# Reading an antibody interface with antibiotic biosynthesis monooxygenase

The starting design is an antibody Fv whose loops sit against a largely helical stretch and a neighbouring strand of its target, an antibiotic biosynthesis monooxygenase from Actinomycetes.

Target sequence: MADNAEPLVLINLFSMPKEVVDRFIDGWENSTAAAKDAKGFRGTRLHRSLDPDAEFPVVNIARWDSVEEWQEAVGRYFSAPAKGDRGPVSAKPGLYTVVHVTPDPRESAVHG

Starting design: VH: QITLKESGPTLVKPTQTLTLTCTFSGFSDSDGYVILSWIRQPPGKALEWLASIGPSNYKSYNPSLKSRLTVTKDTSKNQVVLTMTNMDPVDTATYYCARIAKGAFRYWGQGTLVTVSS VL: DIQMTQSPSSLSTSVGDRVTITCRASQDIEKFLAWYQQKPGKAPKLLIYDASTLQSGVASRFSGSGSGTDFTFTISSLQPEDVATYFCQQGSVTLMTFGQGTKLEIK

In silico complex, binder last:
């Protein structure tokens, strides 16, 4: 049964120098530990680019039940640093809904 | 150093629309974790949350006032704007701009008193 | 709406005394409660968040406790500069609400 619900996804694009990527990924679980308890959080997947020169070497894709719950979690568990305190990593988060699904054709033999 | 400052008219006539601007510095609202809010306090009374605007331009409003409120932001000017329609003398209050951090309002503007009278 | 009820509404006491202010939520708000100090003509100042976590730069004589619906704010030894009105605020839901305040005075 494909996901017929319209899942809400957070896509966060991270820009950083190449030498920071491994440390960023190594620290990811600790930096997101509080969000695991947030109402409406449905898990996240962190992605590394296959292109070593990518503008966004790391991309996070998380699922959330609603924008309200996501904004509550942002306000509750996070604080933005002052300008000049961010270190070498920048983030561009955005919220998206699914507007089209093309199913995996290999799964149609099982589901009909 | 983080600062917020409210500006706008201090006297408004009943039925008029109030427009208040919050100008901030020391951070960028393009950061994915910035939520800015408007809160008011009638003289001698409790604080009342009005509206917030957060990441991806998501807006939330006090349900009792939702039909009268609009919040917008202009990232290029470091500004958040509150519009409140159909002002009434009961809306006389000090209006604050504030930023949420970890579930609480850590940073506040100085506030601006808005008086609604004939 | 989550109603926040503070007690007492006002309090007059002496320098060095222990001050206790309570806040009750009409619904379970877990630990999502903050305490503020507000002096006349000024914006509120955050003292405590998450019910018991002291905000950076705030004196250690201020403390908070509680979870669920019943919360307590304490000043262990009242100082002259603590004359102010104190408010609780719930941050459990988007519609954030505040207590009516407790006016604290010194004799």
């Amino acid at each position: 049964m494909a996901d017929n619900a319209e899942p809400l996804v957070l896509i966060n694009l991270f820009s950083m120098p190449k030498e920071v990527v491994d440390r960023f990924i190594d620290g990811w679980e600790n930096s997101t530990a509080a969000a695991k308890d947030a109402k409406g959080f449905r898990g996240t997947r962190l992605h590394r680019s296959l292109d070593p020169d990518a503008e966004f070497p790391v991309v996070n894709i998380a699922r959330w039940d609603s924008v309200e719950e996501w904004q509550e979690a942002v306000g509750r568990y996070f604080s933005a640093p002052a300008k000049g305190d961010r270190g070498p990593v920048s983030a561009k988060p955005g919220l998206y809904t699914v507007v089209h699904v093309t199913p995996d054709p290999r799964e149609s033999a099982v589901h009909g | 150093q983080i600062t917020l400052k409210e500006s706008g008219p201090t006297l408004v006539k009943p039925t008029q629309t109030l427009t208040l601007t919050c100008t901030f510095s020391g951070f960028s609202d393009s950061d994915g974790y910035v939520i800015l809010s408007w809160i008011r306090q009638p003289p001698g009374k409790a604080l009342e949350w009005l509206a917030s605007i957060g990441p991806s331009n998501y807006k939330s409003y006090n349900p009792s006032l939702k039909s009268r409120l609009t919040v917008t932001k202009d990232t290029s000017k470091n500004q958040v704007v509150l519009t409140m329609t159909n002002m009434d003398p009961v809306d006389t209050a000090t209006y604050y701009c504030a930023r949420i951090a970890k579930g609480a309002f850590r940073y506040w503007g100085q506030g601006t008193l808005v008086t609604v009278s004939s | 709406d989550i109603q926040m009820t503070q007690s007492p509404s006002s309090l007059s006491t002496s320098v060095g005394d222990r001050v206790t202010i309570t806040c009750r939520a009409s619904q379970d708000i877990e630990k999502f409660l903050a305490w503020y100090q507000q002096k006349p003509g000024k914006a509120p100042k955050l003292l405590i968040y998450d019910a018991s976590t002291l905000q950076s730069g705030v004196a250690s004589r201020f403390s908070g406790s509680g979870s669920g619906t019943d919360f307590t704010f304490t000043i262990s030894s009242l100082q002259p500069e603590d004359v102010a009105t104190y408010f609780c605020q719930q941050g459990s839901v988007t519609l954030m609400t505040f207590g009516q305040g407790t006016k604290l005075e010194i004799k």

Binder residues are marked HC (heavy chain) or LC (light chain), and unmarked residues belong to the target. Numbering runs sequentially along each chain.

In the starting model, HC Tyr33 lies against Val74, Phe78 and Ala80, while CDR-H2 spans the helix around Trp70 and the strand at Leu95. CDR-H3 follows the target from Gly75 into the loop at Ser79 and Ala80. The light chain meets Glu68, Glu72 and Arg76.

All structures and outcomes here come from prediction, with no experiment to confirm them. Each round makes one swap in the parent sequence, the best design so far.

## The heavy chain along the target's loop and helix

What happens with phenylalanine in place of HC Arg106, in CDR-H3? The swap is a predicted gain and enters the parent sequence. Arginine has no consistent partner, whereas phenylalanine rests on Pro81, whose nonpolar ring plausibly suits an aromatic neighbour. HC Ala101 also reaches Pro81, and the HC Ile100 backbone bonds to Ser79, although contacts with Ala82 and Lys83 are lost.

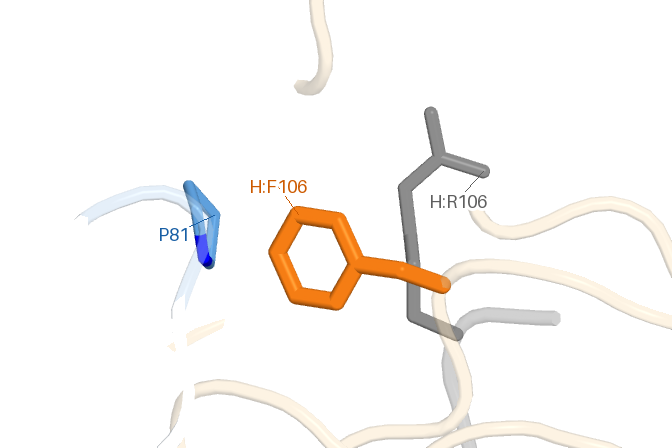
Phenylalanine (orange) replaces HC Arg106 (gray) beside the target's Pro81 (blue). Only one of the repeated predictions is pictured each time, with dashes for its possible hydrogen bonds; some don't hold up in repeat predictions, and the text doesn't count them.

How does phenylalanine fare in place of HC Tyr58, in CDR-H2? It comes out ahead in the prediction and is kept. Without its hydroxyl, the ring retains Gln71 but leaves Val67 and Glu68. Meanwhile, LC Ser92 and the LC Val93 backbone form hydrogen bonds to Glu72. The benefit may lie in how the neighbouring loops settle, since the swapped residue itself touches less.

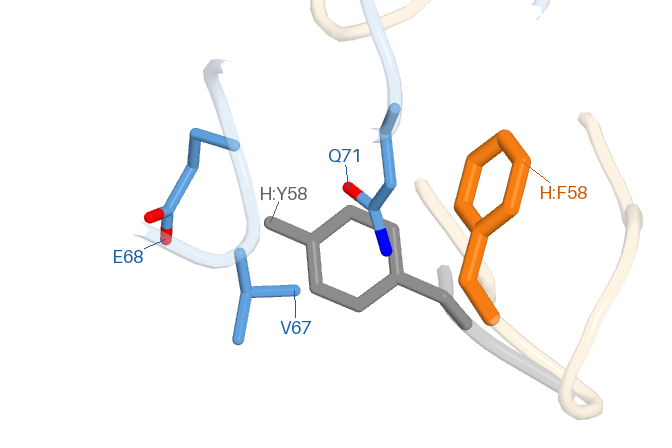
Phenylalanine replaces HC Tyr58 near Val67, Glu68 and Gln71.

What does tryptophan do in place of HC Asp31, in CDR-H1? The prediction is about level, so the parent sequence stands. Aspartate only grazes Ala91, while the broad indole lies against both Ala91 and Arg86. Covering more of the target evidently does not guarantee a gain.

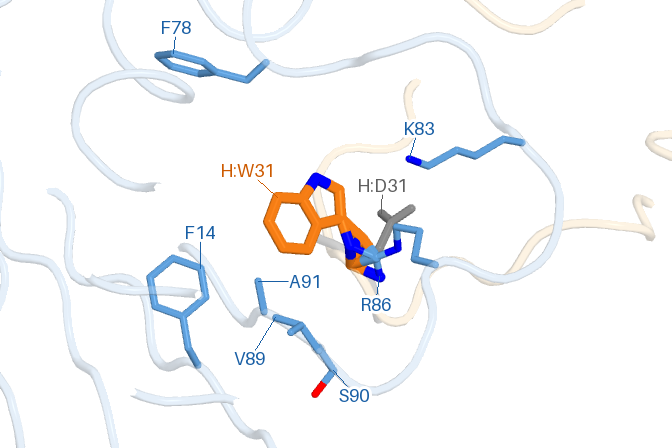
Tryptophan replaces HC Asp31 among target residues including Lys83, Arg86 and Ala91.

What follows from aspartate in place of HC Tyr107, in CDR-H3? The score hardly moves, and tyrosine stays. Tyrosine leans on Pro81 and hydrogen-bonds to its backbone, whereas the short aspartate scarcely reaches it. Those contacts may be dispensable, or a bond gained between HC Ser56 and the Leu95 backbone may compensate.

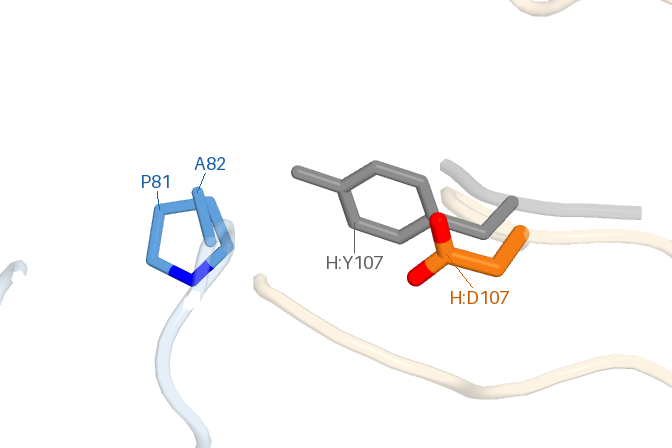
Aspartate replaces HC Tyr107 beside Pro81 and Ala82.

How does the design respond to methionine in place of HC Tyr33, in CDR-H1? It is inferior by the score and is set aside. Methionine preserves the packing against Val74 and Phe78 and adds Trp70 and Pro93, but the hydrogen bond to Asn12 disappears. This largely nonpolar patch may prefer a rigid ring with a polar tip to a flexible chain.

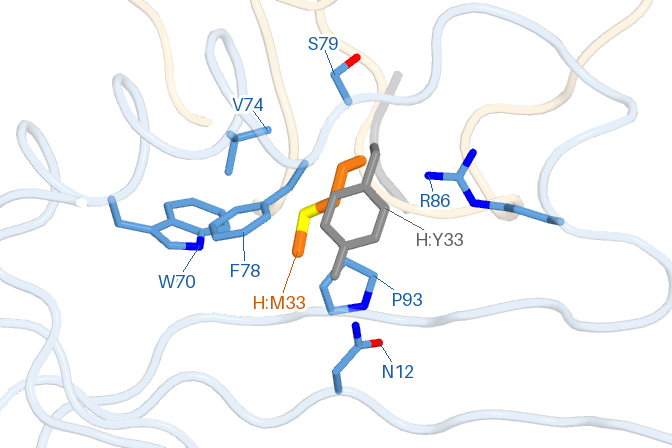
Methionine replaces HC Tyr33 among target residues including Asn12, Trp70, Val74, Phe78 and Pro93.

## The light chain and neighbouring CDR-H3

What is the effect of tryptophan in place of LC Glu30, in CDR-L1? The result is a predicted loss, so glutamate remains. Neither side chain holds a lasting contact with the target, which leaves the loss unexplained.

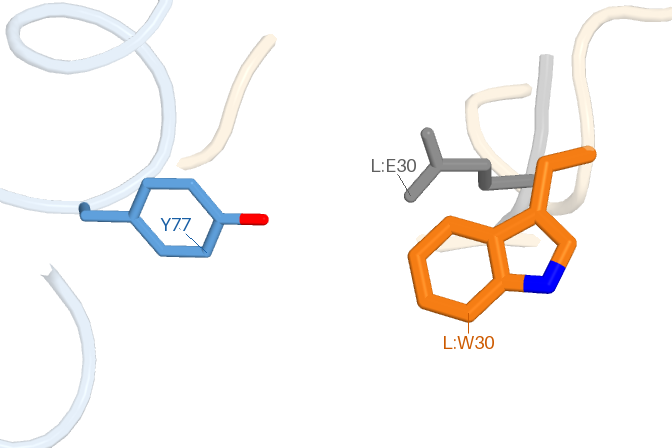
Tryptophan replaces LC Glu30, with the target's Tyr77 in view.

What about tyrosine in place of LC Val93, in CDR-L3? The two designs roughly tie, and valine is retained. Both residues touch Gln71 and bond to Glu72 through their backbone. A backbone bond needs no particular side chain, which may explain the tolerance.

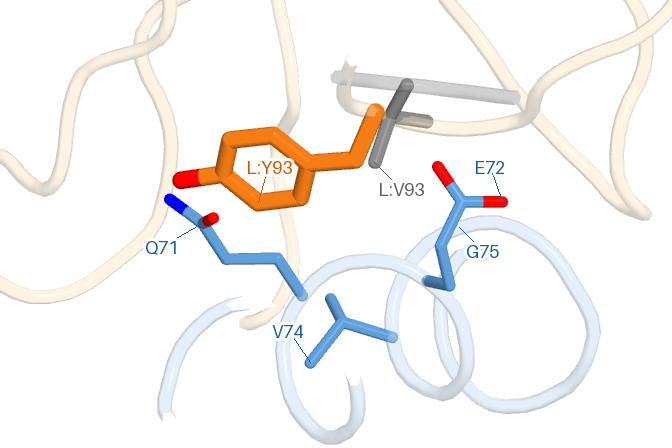
Tyrosine replaces LC Val93 near Gln71, Glu72, Val74 and Gly75.

Where does phenylalanine in place of HC Tyr107 leave the design? It is essentially unchanged by the score, and the swap is not kept. The ring still meets Pro81, but the hydrogen bond goes with the hydroxyl. Together with the aspartate round, this suggests that the bond contributes little.

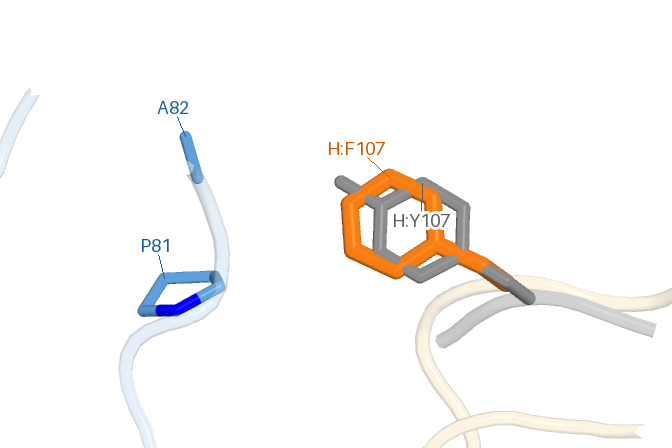
Phenylalanine replaces HC Tyr107 next to Pro81 and Ala82.

How does phenylalanine perform in place of HC Lys102, in CDR-H3? It comes out behind in the prediction, and lysine stays. Both residues make a backbone bond to Gly75 and touch Pro81, so local contacts offer no explanation. Farther away, CDR-L3 trades its bonds to Glu72 for bonds to Arg76, though that shift need not be the cause.

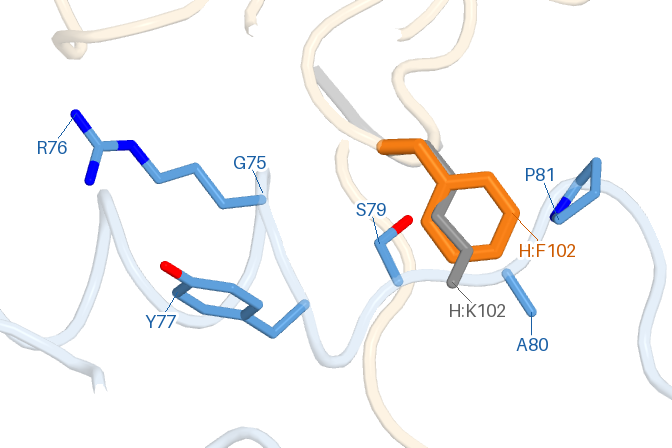
Phenylalanine replaces HC Lys102 near target residues including Gly75, Arg76 and Pro81.

What comes of leucine in place of LC Glu30? There is no clear predicted change, and the parent sequence holds. Like glutamate, leucine finds no regular partner on the target. Since it also removes the negative charge, the earlier loss with tryptophan probably reflects something else, perhaps bulk.

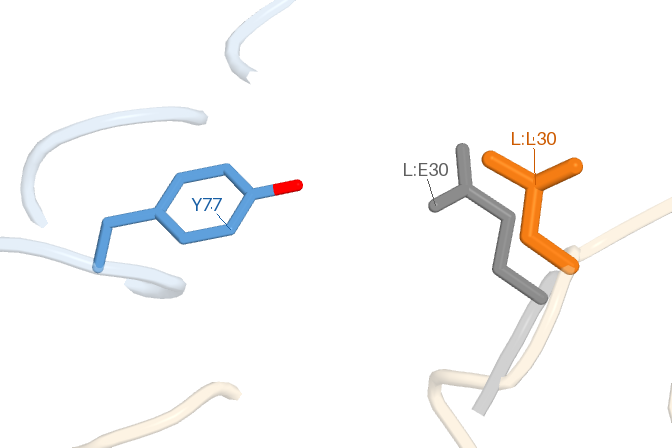
Leucine replaces LC Glu30, shown with the target's Tyr77.

What happens with tyrosine in place of LC Phe32, also in CDR-L1? This variant is inferior by the score and is dropped. Phenylalanine lies against Arg76 and Tyr77. Tyrosine keeps the former contact but exchanges packing on Tyr77 for a hydrogen bond, and CDR-L3 loses bonds to Glu72. A hydroxyl must shed water to enter an interface, and the new bond may not repay that cost.

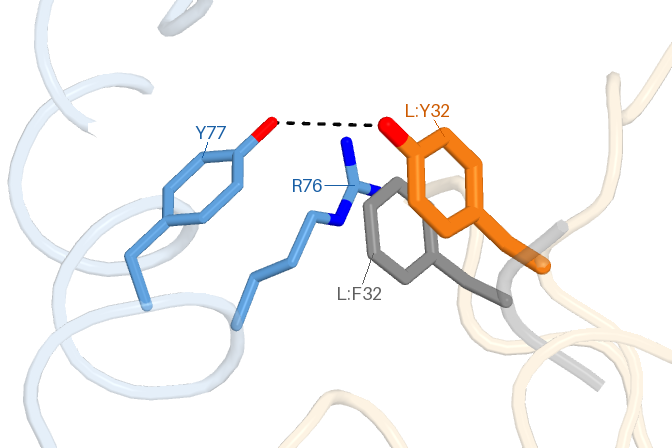
Tyrosine replaces LC Phe32 beside Arg76 and Tyr77.

## The heavy-chain loops across helix, loop and strand

How does leucine compare in place of HC Phe58? It runs about even with the parent sequence and is not adopted. Phenylalanine touches only Gln71, while leucine also reaches Val67, Trp70 and Leu95. LC Val93 loses its own contact with Gln71, and the wider reach brings no net predicted benefit.

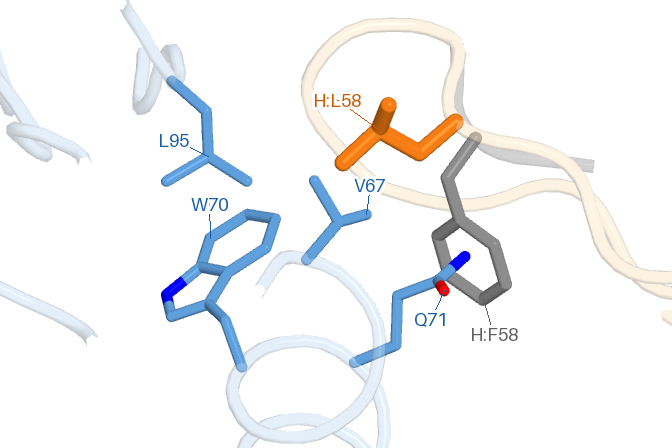
Leucine replaces HC Phe58 among Val67, Trp70, Gln71 and Leu95.

What does aspartate do in place of HC Gly26, in CDR-H1? The prediction stays much the same, so glycine remains. Glycine merely brushes Lys83 and Arg86, and aspartate engages neither despite their opposite charge. Placing an acid near basic residues does not ensure a salt bridge.

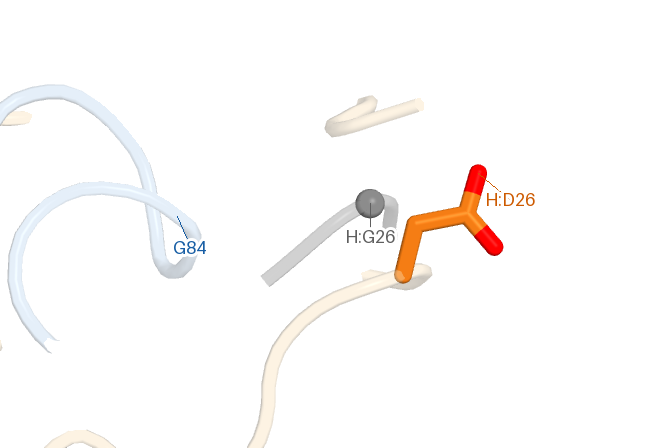
Aspartate replaces HC Gly26, with the target's Gly84 in view.

What results from phenylalanine in place of HC Ala101, in CDR-H3? The predicted loss is large, and alanine is retained. Alanine sits against Pro81, while phenylalanine spreads over Ser79, Ala80 and Pro81. Both HC Lys102 and HC Phe106 lose their hold on that proline, suggesting that the bulky ring crowds out its neighbours.

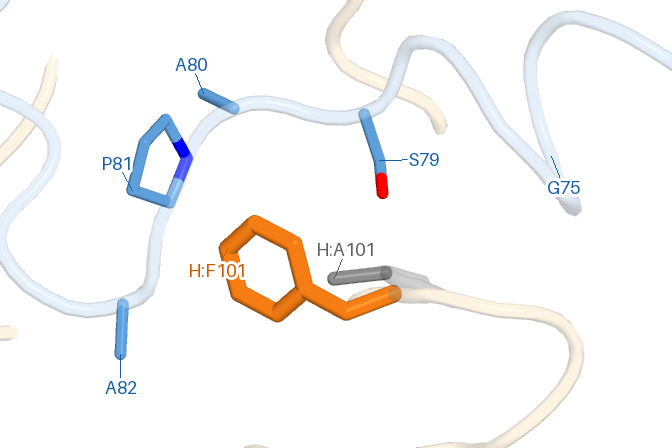
Phenylalanine replaces HC Ala101 near Gly75 and the loop from Ser79 to Ala82.

How does valine fare in place of HC Phe58? The design is superior by the score and becomes the parent sequence. Valine keeps Gln71 and adds Val67 and Trp70, but leucine reaches these too without a gain. Elsewhere, HC Asp31 now forms salt bridges with Lys83 and Arg86, while the bonds from HC Tyr33 to Asn12 and LC Ser92 to Glu72 lapse. The shorter side chain may let the heavy chain seat differently.

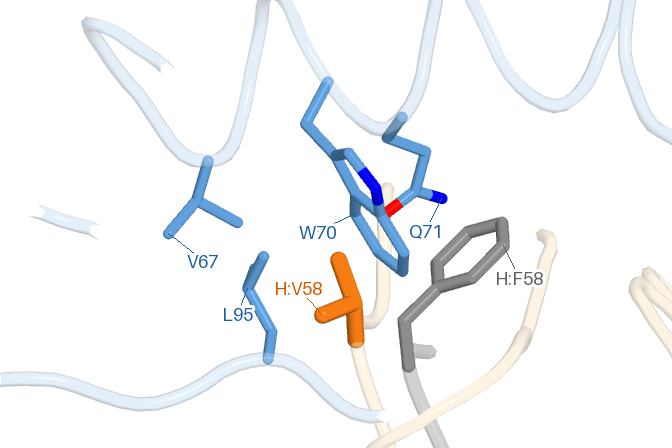
Valine replaces HC Phe58 among Val67, Trp70, Gln71 and Leu95.

What is the effect of threonine in place of HC Ser56, in CDR-H2? It comes out far behind in the prediction, so serine stays. Serine nestles against Leu95 and hydrogen-bonds to its backbone, whereas threonine touches Gly94 instead. HC Asp31 also loses its links to Arg86, Ser90 and Ala91. The extra methyl group probably disturbs a close fit along this strand.

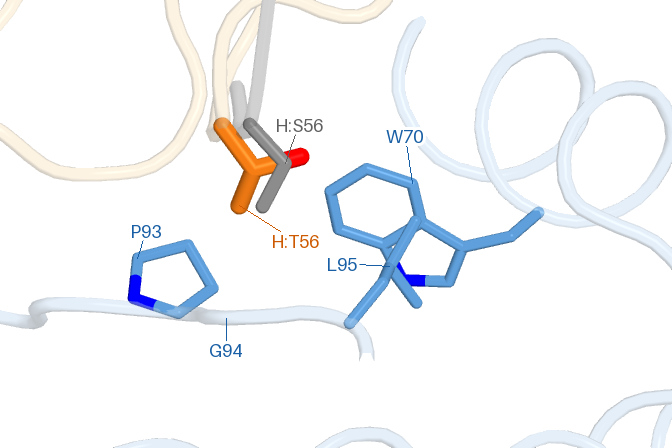
Threonine replaces HC Ser56 near Trp70, Pro93, Gly94 and Leu95.

## The whole interface

The best design overall carries phenylalanine in place of HC Arg106 and valine in place of HC Tyr58. It is far superior to the start by the score, and its interface is predicted with moderate confidence.

Its sequence: VH: QITLKESGPTLVKPTQTLTLTCTFSGFSDSDGYVILSWIRQPPGKALEWLASIGPSNVKSYNPSLKSRLTVTKDTSKNQVVLTMTNMDPVDTATYYCARIAKGAFFYWGQGTLVTVSS VL: DIQMTQSPSSLSTSVGDRVTITCRASQDIEKFLAWYQQKPGKAPKLLIYDASTLQSGVASRFSGSGSGTDFTFTISSLQPEDVATYFCQQGSVTLMTFGQGTKLEIK

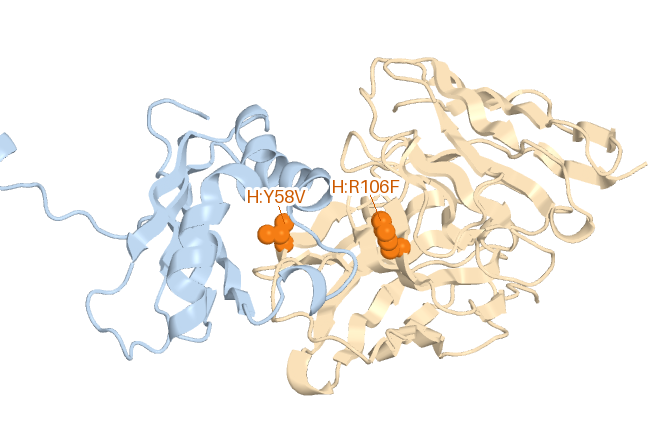
The whole complex shows the target in pale blue and the binder in pale orange, with HC Val58 and HC Phe106 as orange spheres.

Around the target's Pro81, the predictions favor an aromatic ring at HC 106, a small side chain at HC 101 and lysine over phenylalanine at HC 102. Along the helix, they favor compact, nonpolar valine at HC 58, tyrosine over methionine at HC 33 against Val74 and Phe78, and a ring without a hydroxyl at LC 32 against Arg76 and Tyr77. At the strand, they favor serine at HC 56, bonded to the Leu95 backbone.

HC 26, HC 107 and LC 93 tolerate the swaps tried. HC Asp31 makes salt bridges in the best model, but their worth is uncertain because its only swap comes before they form.

The predictions argue against tryptophan at LC 30 and, most strongly, against added bulk at HC 56 and HC 101, where small residues appear to let their neighbours reach the target.